The target is a thiol:disulfide interchange protein from Planctomycetota.

Target sequence: MLRFAALMIFAFLDGSSSTAPAVTSSKEQPLPYEVAYKKAQDEKKPLVVLVGADWCAACKSMKSNTIVPMSQSGQLKEVIYTQVDKDAQPELASQVMQGNTLPQIVVFCQDDKGWKRFSLTGMQTERRVKELIGKAIEILPKRR

Starting minibinder sequence: EITAEELKAYAKSYERKTRPIIGKGADGDPPYTVYEEEIYPKKNALPDIPLPELALLLAKLKKQ

Predicted complex (target, then binder):
């Protein structure tokens, strides 16, 4: 209501109108990768990337059973979240991933010496993803 | 500003090293592994490029 309405309806509702707000679809489209990393850099937040594919059932389960609940409970507010589809952007997925296992969570974060990358392969719970995000936040330089 | 040829030269010398860190499973969960990466070479002629941007640039280069 608050931030949603102010955001033009992102709060709801309303704005996303066209496709019918008919059903309360809780599916939010994440930022495109390029937009997400620039935002993470500007805001000095970790960048969390889920690498997956539309045919990948475990990837869909990870989105619905791990990512969406974390977003709804505010556990992703300290990061910038994005997704990369291995079939749509195979070269980008290859450069982001460790190995070729899907689904994969990759976290980019920066410390006082530069950027680092961490990854978790396979299906992951909220607890494990939260733990990795916590690690990434702990290595961020403190604000001055 | 980096040229396509400079990026290609970097891509040929680029090496990713990873270090597994074993995470402890909670409440009977099995252990898990987190991979930490260090990008090489650090002394490449390229300017410092954020890792997430470098991934995109290299992807665009290979896509041609």
């Amino acid at each position: 209501m608050l931030r949603f309405a102010a955001l033009m309806i992102f709060a709801f509702l309303d704005g996303s109108s066209s496709t019918a707000p008919a059903v309360t679809s809780s599916k939010e489209q994440p930022l495109p990768y390029e937009v997400a990393y620039k935002k993470a850099q500007d805001e000095k937040k970790p960048l969390v990337v889920l690498v997956g594919a539309d045919w990948c059932a475990a990837c869909k389960s990870m989105k619905s059973n791990t990512i969406v609940p974390m977003s709804q409970s505010g556990q992703l507010k300290e990061v910038i979240y994005t997704q990369v589809d291995k079939d749509a952007q195979p070269e980008l997925a290859s450069q982001v991933m460790q190995g070729n296992t899907l689904p994969q969570i990759v976290v980019f974060c920066q410390d006082d010496k530069g950027w680092k990358r961490f990854s978790l392969t396979g299906m992951q719970t909220e607890r494990r993803v939260k733990e990795l995000i916590g690690k990434a936040i702990e290595i961020l330089p403190k604000r001055r | 500003e980096i040229t396509a040829e400079e990026l290609k030269a970097y891509a040929k010398s680029y090496e990713r090293k990873t270090r597994p860190i074993i995470g402890k499973g909670a409440d009977g969960d099995p252990p898990y592994t987190v991979y930490e990466e260090e990008i090489y070479p650090k002394k490449n002629a390229l300017p410092d490029i954020p890792l997430p941007e470098l991934a995109l640039l290299l992807a665009k280069l290979k896509k041609q």

All structures and outcomes here come from computational predictions of the interface, not from measurements.

## Variant 1

The binder takes D29→N, Y32→E and L56→M. In the starting baseline, D29 forms a salt bridge with target R127, Y32 lies against target L120 and R128 and hydrogen-bonds to E131, and L56 touches target Y33, E34 and L92.

With these substitutions, the binder is predicted to bind less avidly. No reliable pose emerges, though losing the tyrosine's contacts or the salt bridge could contribute.

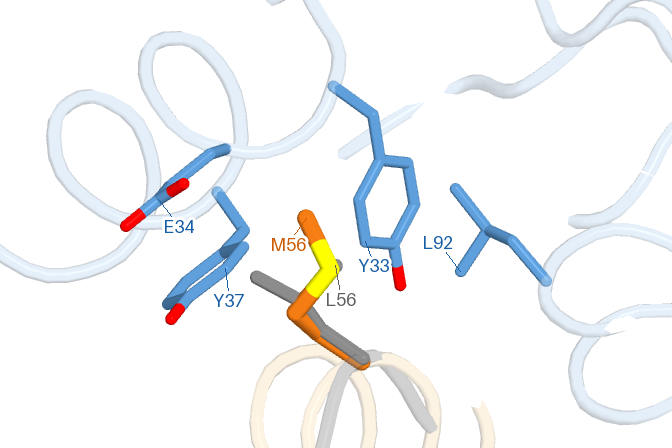
L56→M beside target Y33, E34, Y37 and L92, with the old side chain gray, the new one orange and target residues blue. In every panel, a dashed line is a polar contact in that particular model; the text counts only contacts that most of the models share.

## Variant 2

I39→V shortens a binder strand residue that has no stable target contact.

Under this substitution, predicted binding is essentially unaffected, and the baseline stays. The valine grazes target W115, while binder E38 and K62 gain contacts with target K116 and E91, respectively, to no evident benefit.

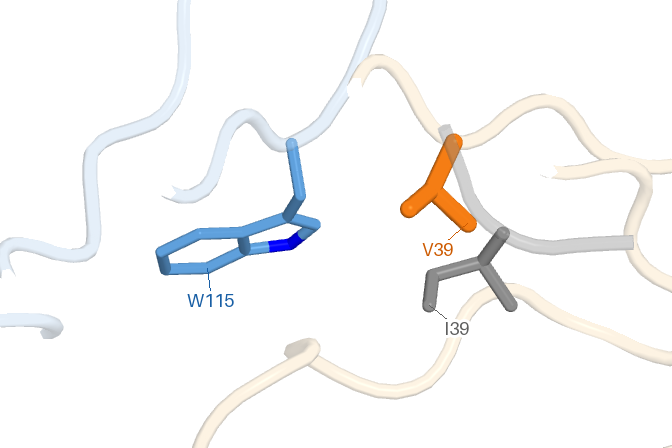
I39→V beside target W115.

## Variant 3

P20→K, D48→G and P50→S come together. Of these binder residues, only P50 steadily touches the target, at W115.

The variant behaves in the model much like the baseline and is not kept. S50 retains that contact and hydrogen-bonds to target Q41, and binder I39 gains a backbone bond to target W115. Binder L51 loses target K116, so gains and losses may cancel.

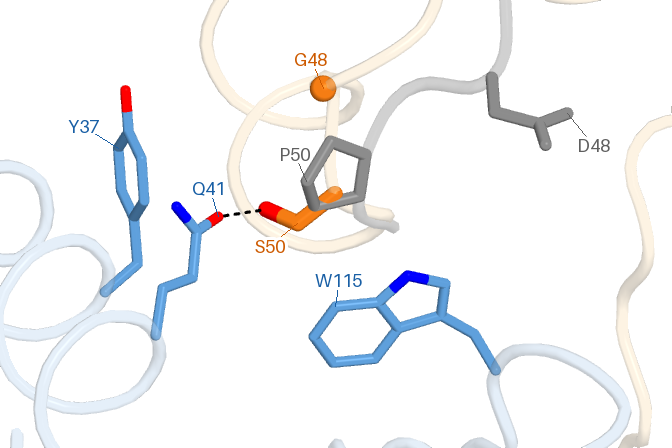
P50→S and D48→G near target Y37, Q41 and W115.

## Variant 4

I39→V returns with D48→E and L58→I. Binder I39 and D48 lack lasting contacts, while L58 rests against target Q95.

With these substitutions, the binder is expected to bind far more avidly and becomes the baseline. E48 hydrogen-bonds to the backbone of target W115, and I58 still meets target Q95. Since I39→V alone changes little, glutamate's longer reach is a plausible explanation, although I58 may contribute.

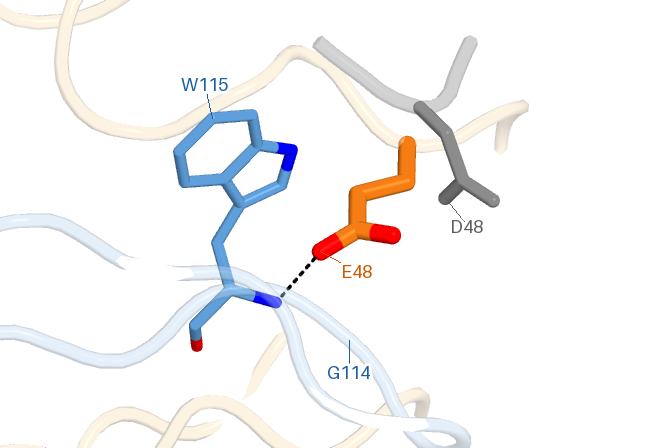
D48→E beside target G114 and W115.

## Variant 5

E15→T alters a residue in the binder's first strand that has no steady partner on the target.

Under E15→T, computed binding is about the same, and the baseline stands. Threonine also makes no lasting contact, which probably explains the indifference.

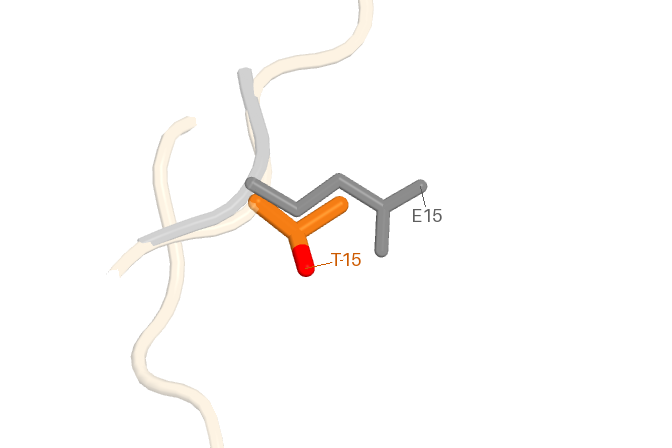
E15→T, with the old binder laid onto the new pose and no target residue near enough to draw.

## Variant 6

The substitutions are V34→T, E48→L and L51→A. Binder V34 touches target F118, E48 bonds to the backbone of target W115, and L51 nestles against target F108, W115 and K116.

The variant is modelled as a severely compromised binder, with no dependable pose. A leucine side chain cannot supply E48's hydrogen bond, and the other changes reduce nonpolar surface, so several losses may combine.

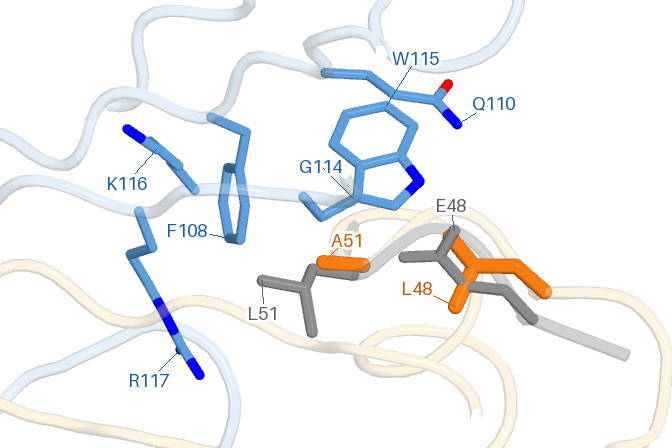
L51→A and E48→L near target F108, G114, W115 and K116.

## Variant 7

Next come I21→P, E37→I and P50→R. Binder I21 has no stable contact, E37 holds target R117 by backbone hydrogen bonding and a salt bridge, and P50 lies against target W115.

With these changes, predicted binding is far weaker, and the binder's placement is uncertain. Isoleucine cannot form the salt bridge, and proline may distort the first strand, but neither effect is isolated.

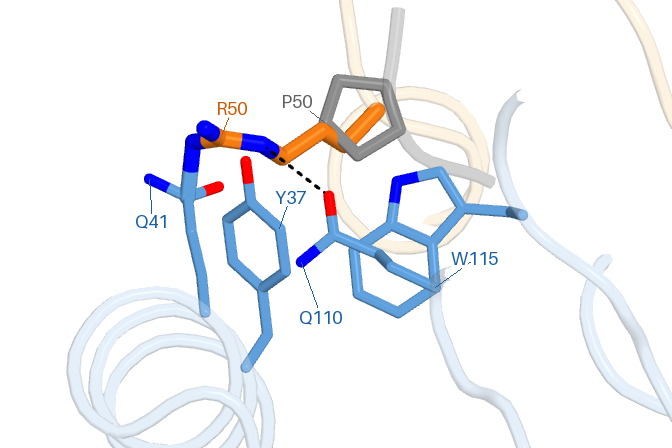
P50→R near target Y37, Q41, Q110 and W115.

## Variant 8

V34→P and A59→F now accompany P50→R. Binder V34 meets target F118, A59 meets target E91 and L92, and P50 meets target W115.

Under these substitutions, modelled binding is much worse, with no trustworthy pose. Proline lacks the backbone NH used in strand pairing, and phenylalanine may be too large for alanine's place. The arginine, shared with variant 7, is also suspect.

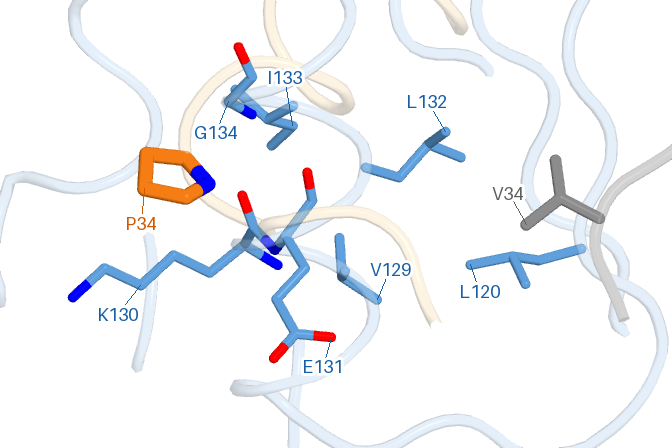
V34→P laid onto the baseline pose, with target residues including L120, E131 and L132.

## Variant 9

K60→R exchanges basic residues in the binder's second helix, where K60 forms a salt bridge with target E34.

The variant is predicted to be an improved binder and becomes the baseline. R60 keeps the same salt bridge, so the contacts alone do not explain the gain. Arginine's broad guanidinium group may pair more favorably with the carboxylate.

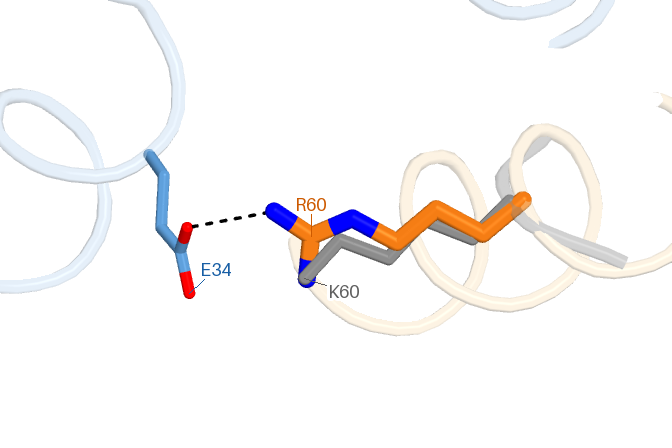
K60→R beside target E34.

## Variant 10

The binder takes G23→K, D29→E and E38→K. G23 has no steady contact, while D29 and E38 form salt bridges with target R127 and K116, respectively.

With these substitutions, the binder is expected to bind more avidly, and all are carried forward. E29 bridges to both target R127 and R128, binder Y35 gains target T121, and K23 finds no partner. This may outweigh the cost at target K116, which now faces the like charge of K38 and loses its salt bridges to binder positions 36 and 38.

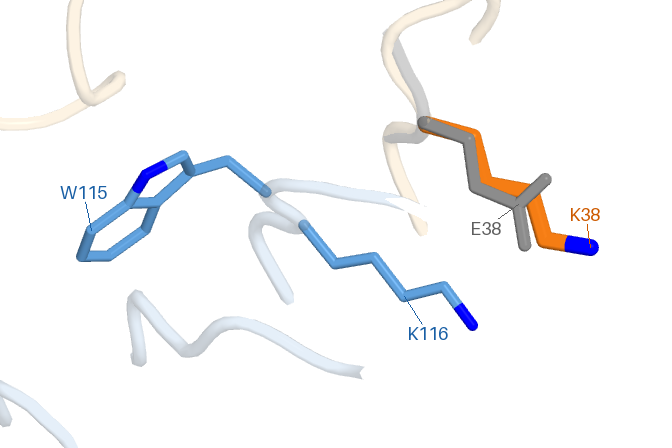
E38→K beside target W115 and K116.

## Variant 11

E37→I is combined with P50→K and E53→A. Binder E37 pairs with target R117, P50 touches target Q41 and W115, and E53 leans on target Y37.

Under this combination, computed binding is far worse, and no pose is convincing. As in variant 7, the binder loses an acid and gains a base near the target's basic K116 and R117, which may be unfavorable.

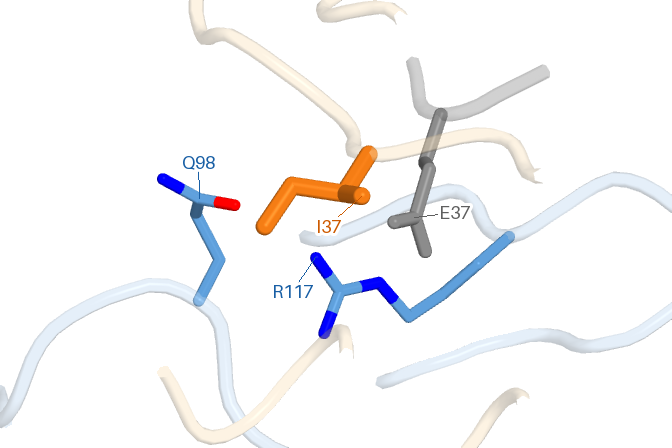
E37→I laid onto the baseline pose, near target Q98 and R117.

## Variant 12

Here the substitutions are E36→R, L51→R and A55→P. Binder E36 contacts target F118, L51 contacts target F108, W115 and K116, and A55 contacts target Q95.

The variant behaves in the model as a greatly weakened binder that cannot be placed reliably. Likely liabilities include a charge among aromatic rings at position 51 and a proline within the helix.

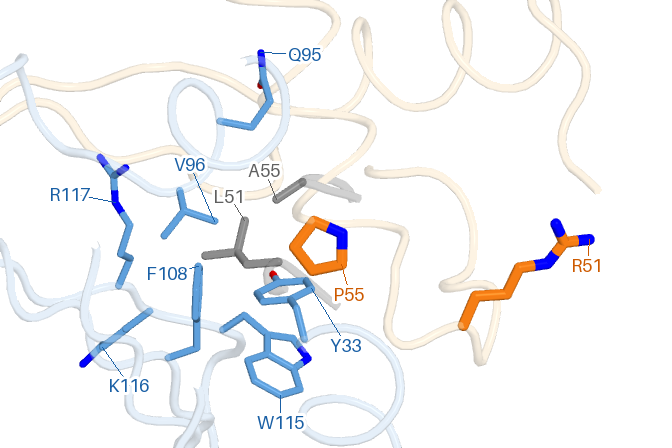
L51→R and A55→P laid onto the baseline pose, near target Q95, F108, W115 and K116.

## Variant 13

E48→G, L51→P and I58→L change the binder residues that meet the target's W115 backbone, its patch around F108, and its Q95, respectively.

With these changes, the binder is predicted to bind far less avidly. G48 loses the hydrogen bond, P51 keeps target F108 and W115 but loses K116, and L58 still touches target Q95. The loop's losses may dominate, even though binder V39 gains backbone pairing with target W115 and binder E36 regains its salt bridge.

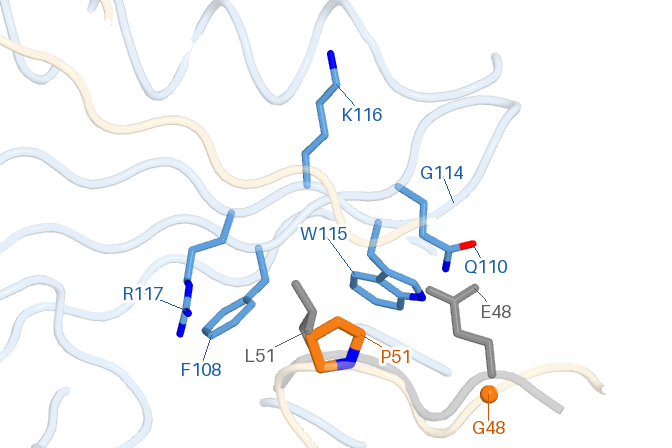
L51→P and E48→G near target F108, G114, W115 and K116.

## Variant 14

This variant carries Y35→G, P52→L and R60→K. Binder Y35 pairs backbones with target S119 and touches Q98 and T121. Binder P52 sits among target Y37, L47, F108 and W115, its backbone bonded to target Y33. R60 pairs with target E34.

Under these substitutions, predicted binding is much worse, and the pose is unresolved. Beyond reversing variant 9, the changes may loosen the strand and crowd proline's pocket.

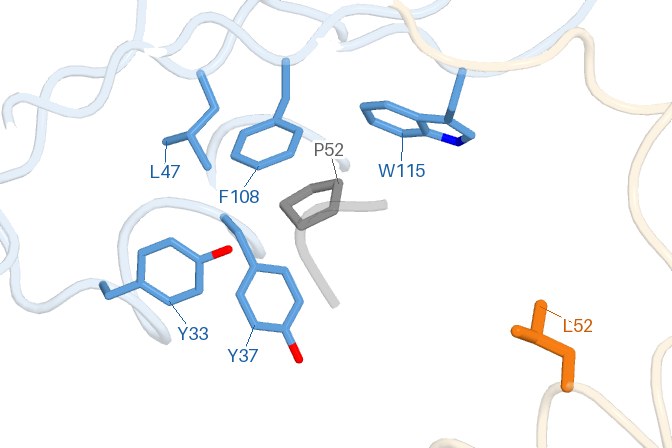
P52→L laid onto the baseline pose, among target Y33, Y37, L47, F108 and W115.

## Variant 15

A59→G removes a binder methyl group that rests against target E91 and L92.

The variant is modelled as a compromised binder. Glycine only brushes target E91, L92 and Q95, and binder R16 comes near the like-charged target R117. The methyl probably provides both close packing and helix stability.

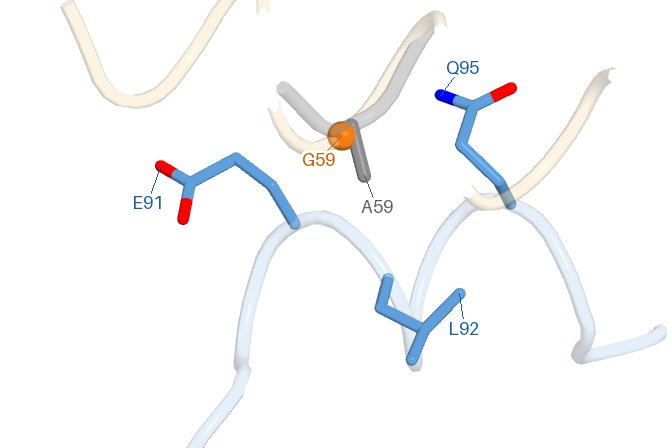
A59→G beside target E91, L92 and Q95.

## Variant 16

E48→G and R60→K are joined by E53→L. Binder E48 bonds to the backbone of target W115, R60 pairs with target E34, and E53 touches target Y37.

With this set, the binder is expected to bind much less avidly. L53 and K60 keep their partners, but G48 loses its bond and binder L56 slips off target Y37. The parallel with variant 13 suggests that E48 matters, though the return to lysine probably costs something too.

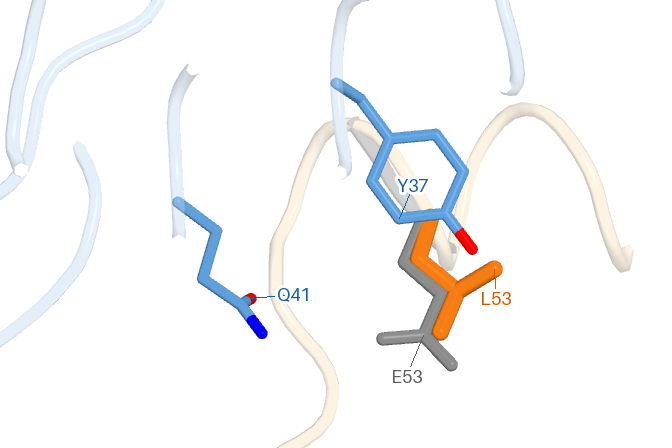
E53→L beside target Y37 and Q41.

## Variant 17

P52→Y, L56→K and I58→Y all fall in the binder's second helix. P52 fills the target's largely aromatic pocket, L56 touches target Y33, E34, Y37 and L92, and I58 meets target Q95.

Under these substitutions, computed binding is far worse, with no credible pose. Tyrosine may overfill the pocket, and lysine would bring charge to a mostly nonpolar patch.

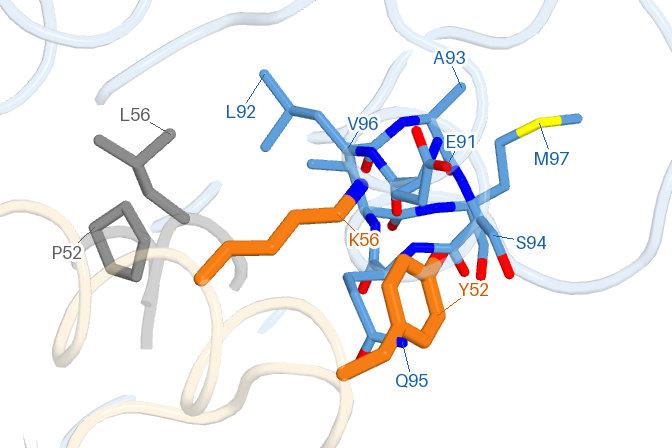
P52→Y and L56→K laid onto the baseline pose, with target residues including E91, L92 and Q95.

## What the target favors

The best design is variant 10, predicted to bind far better than the start. It carries G23→K, D29→E, E38→K, I39→V, D48→E, L58→I and K60→R.

Final sequence: EITAEELKAYAKSYERKTRPIIKKGADGEPPYTVYEEKVYPKKNALPEIPLPELALLIARLKKQ

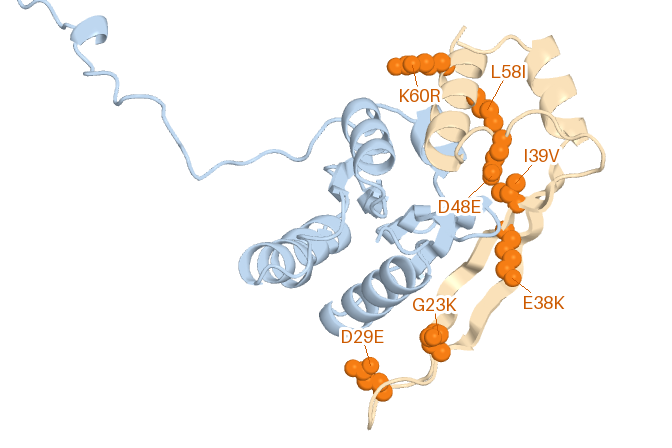
The final complex, with the target pale blue, the binder pale orange and side chains that differ from the start as orange spheres.

The predictions favor a binder strand that pairs with target R117 and S119, with aromatic Y32 and Y35 and nonpolar V34 covering the surface around target F118, L120 and T121. Alongside it, nonpolar binder L51, P52 and L56 fit against the target's aromatic residues, and alanine suits position 59 better than glycine.

Around this core, they favor long polar side chains on the binder: E29 toward target R127 and R128, E37 toward target R117, E48 toward the backbone of target W115, and R60 toward target E34. Of these, only the arginine's benefit is shown in isolation.

The changes to avoid, inferred from combined substitutions, are new prolines in the binder's strands or contact helix, charges at positions 32, 51 or 56, bulk at 52, basic residues at 50, and loss of the glutamates at 37 and 48.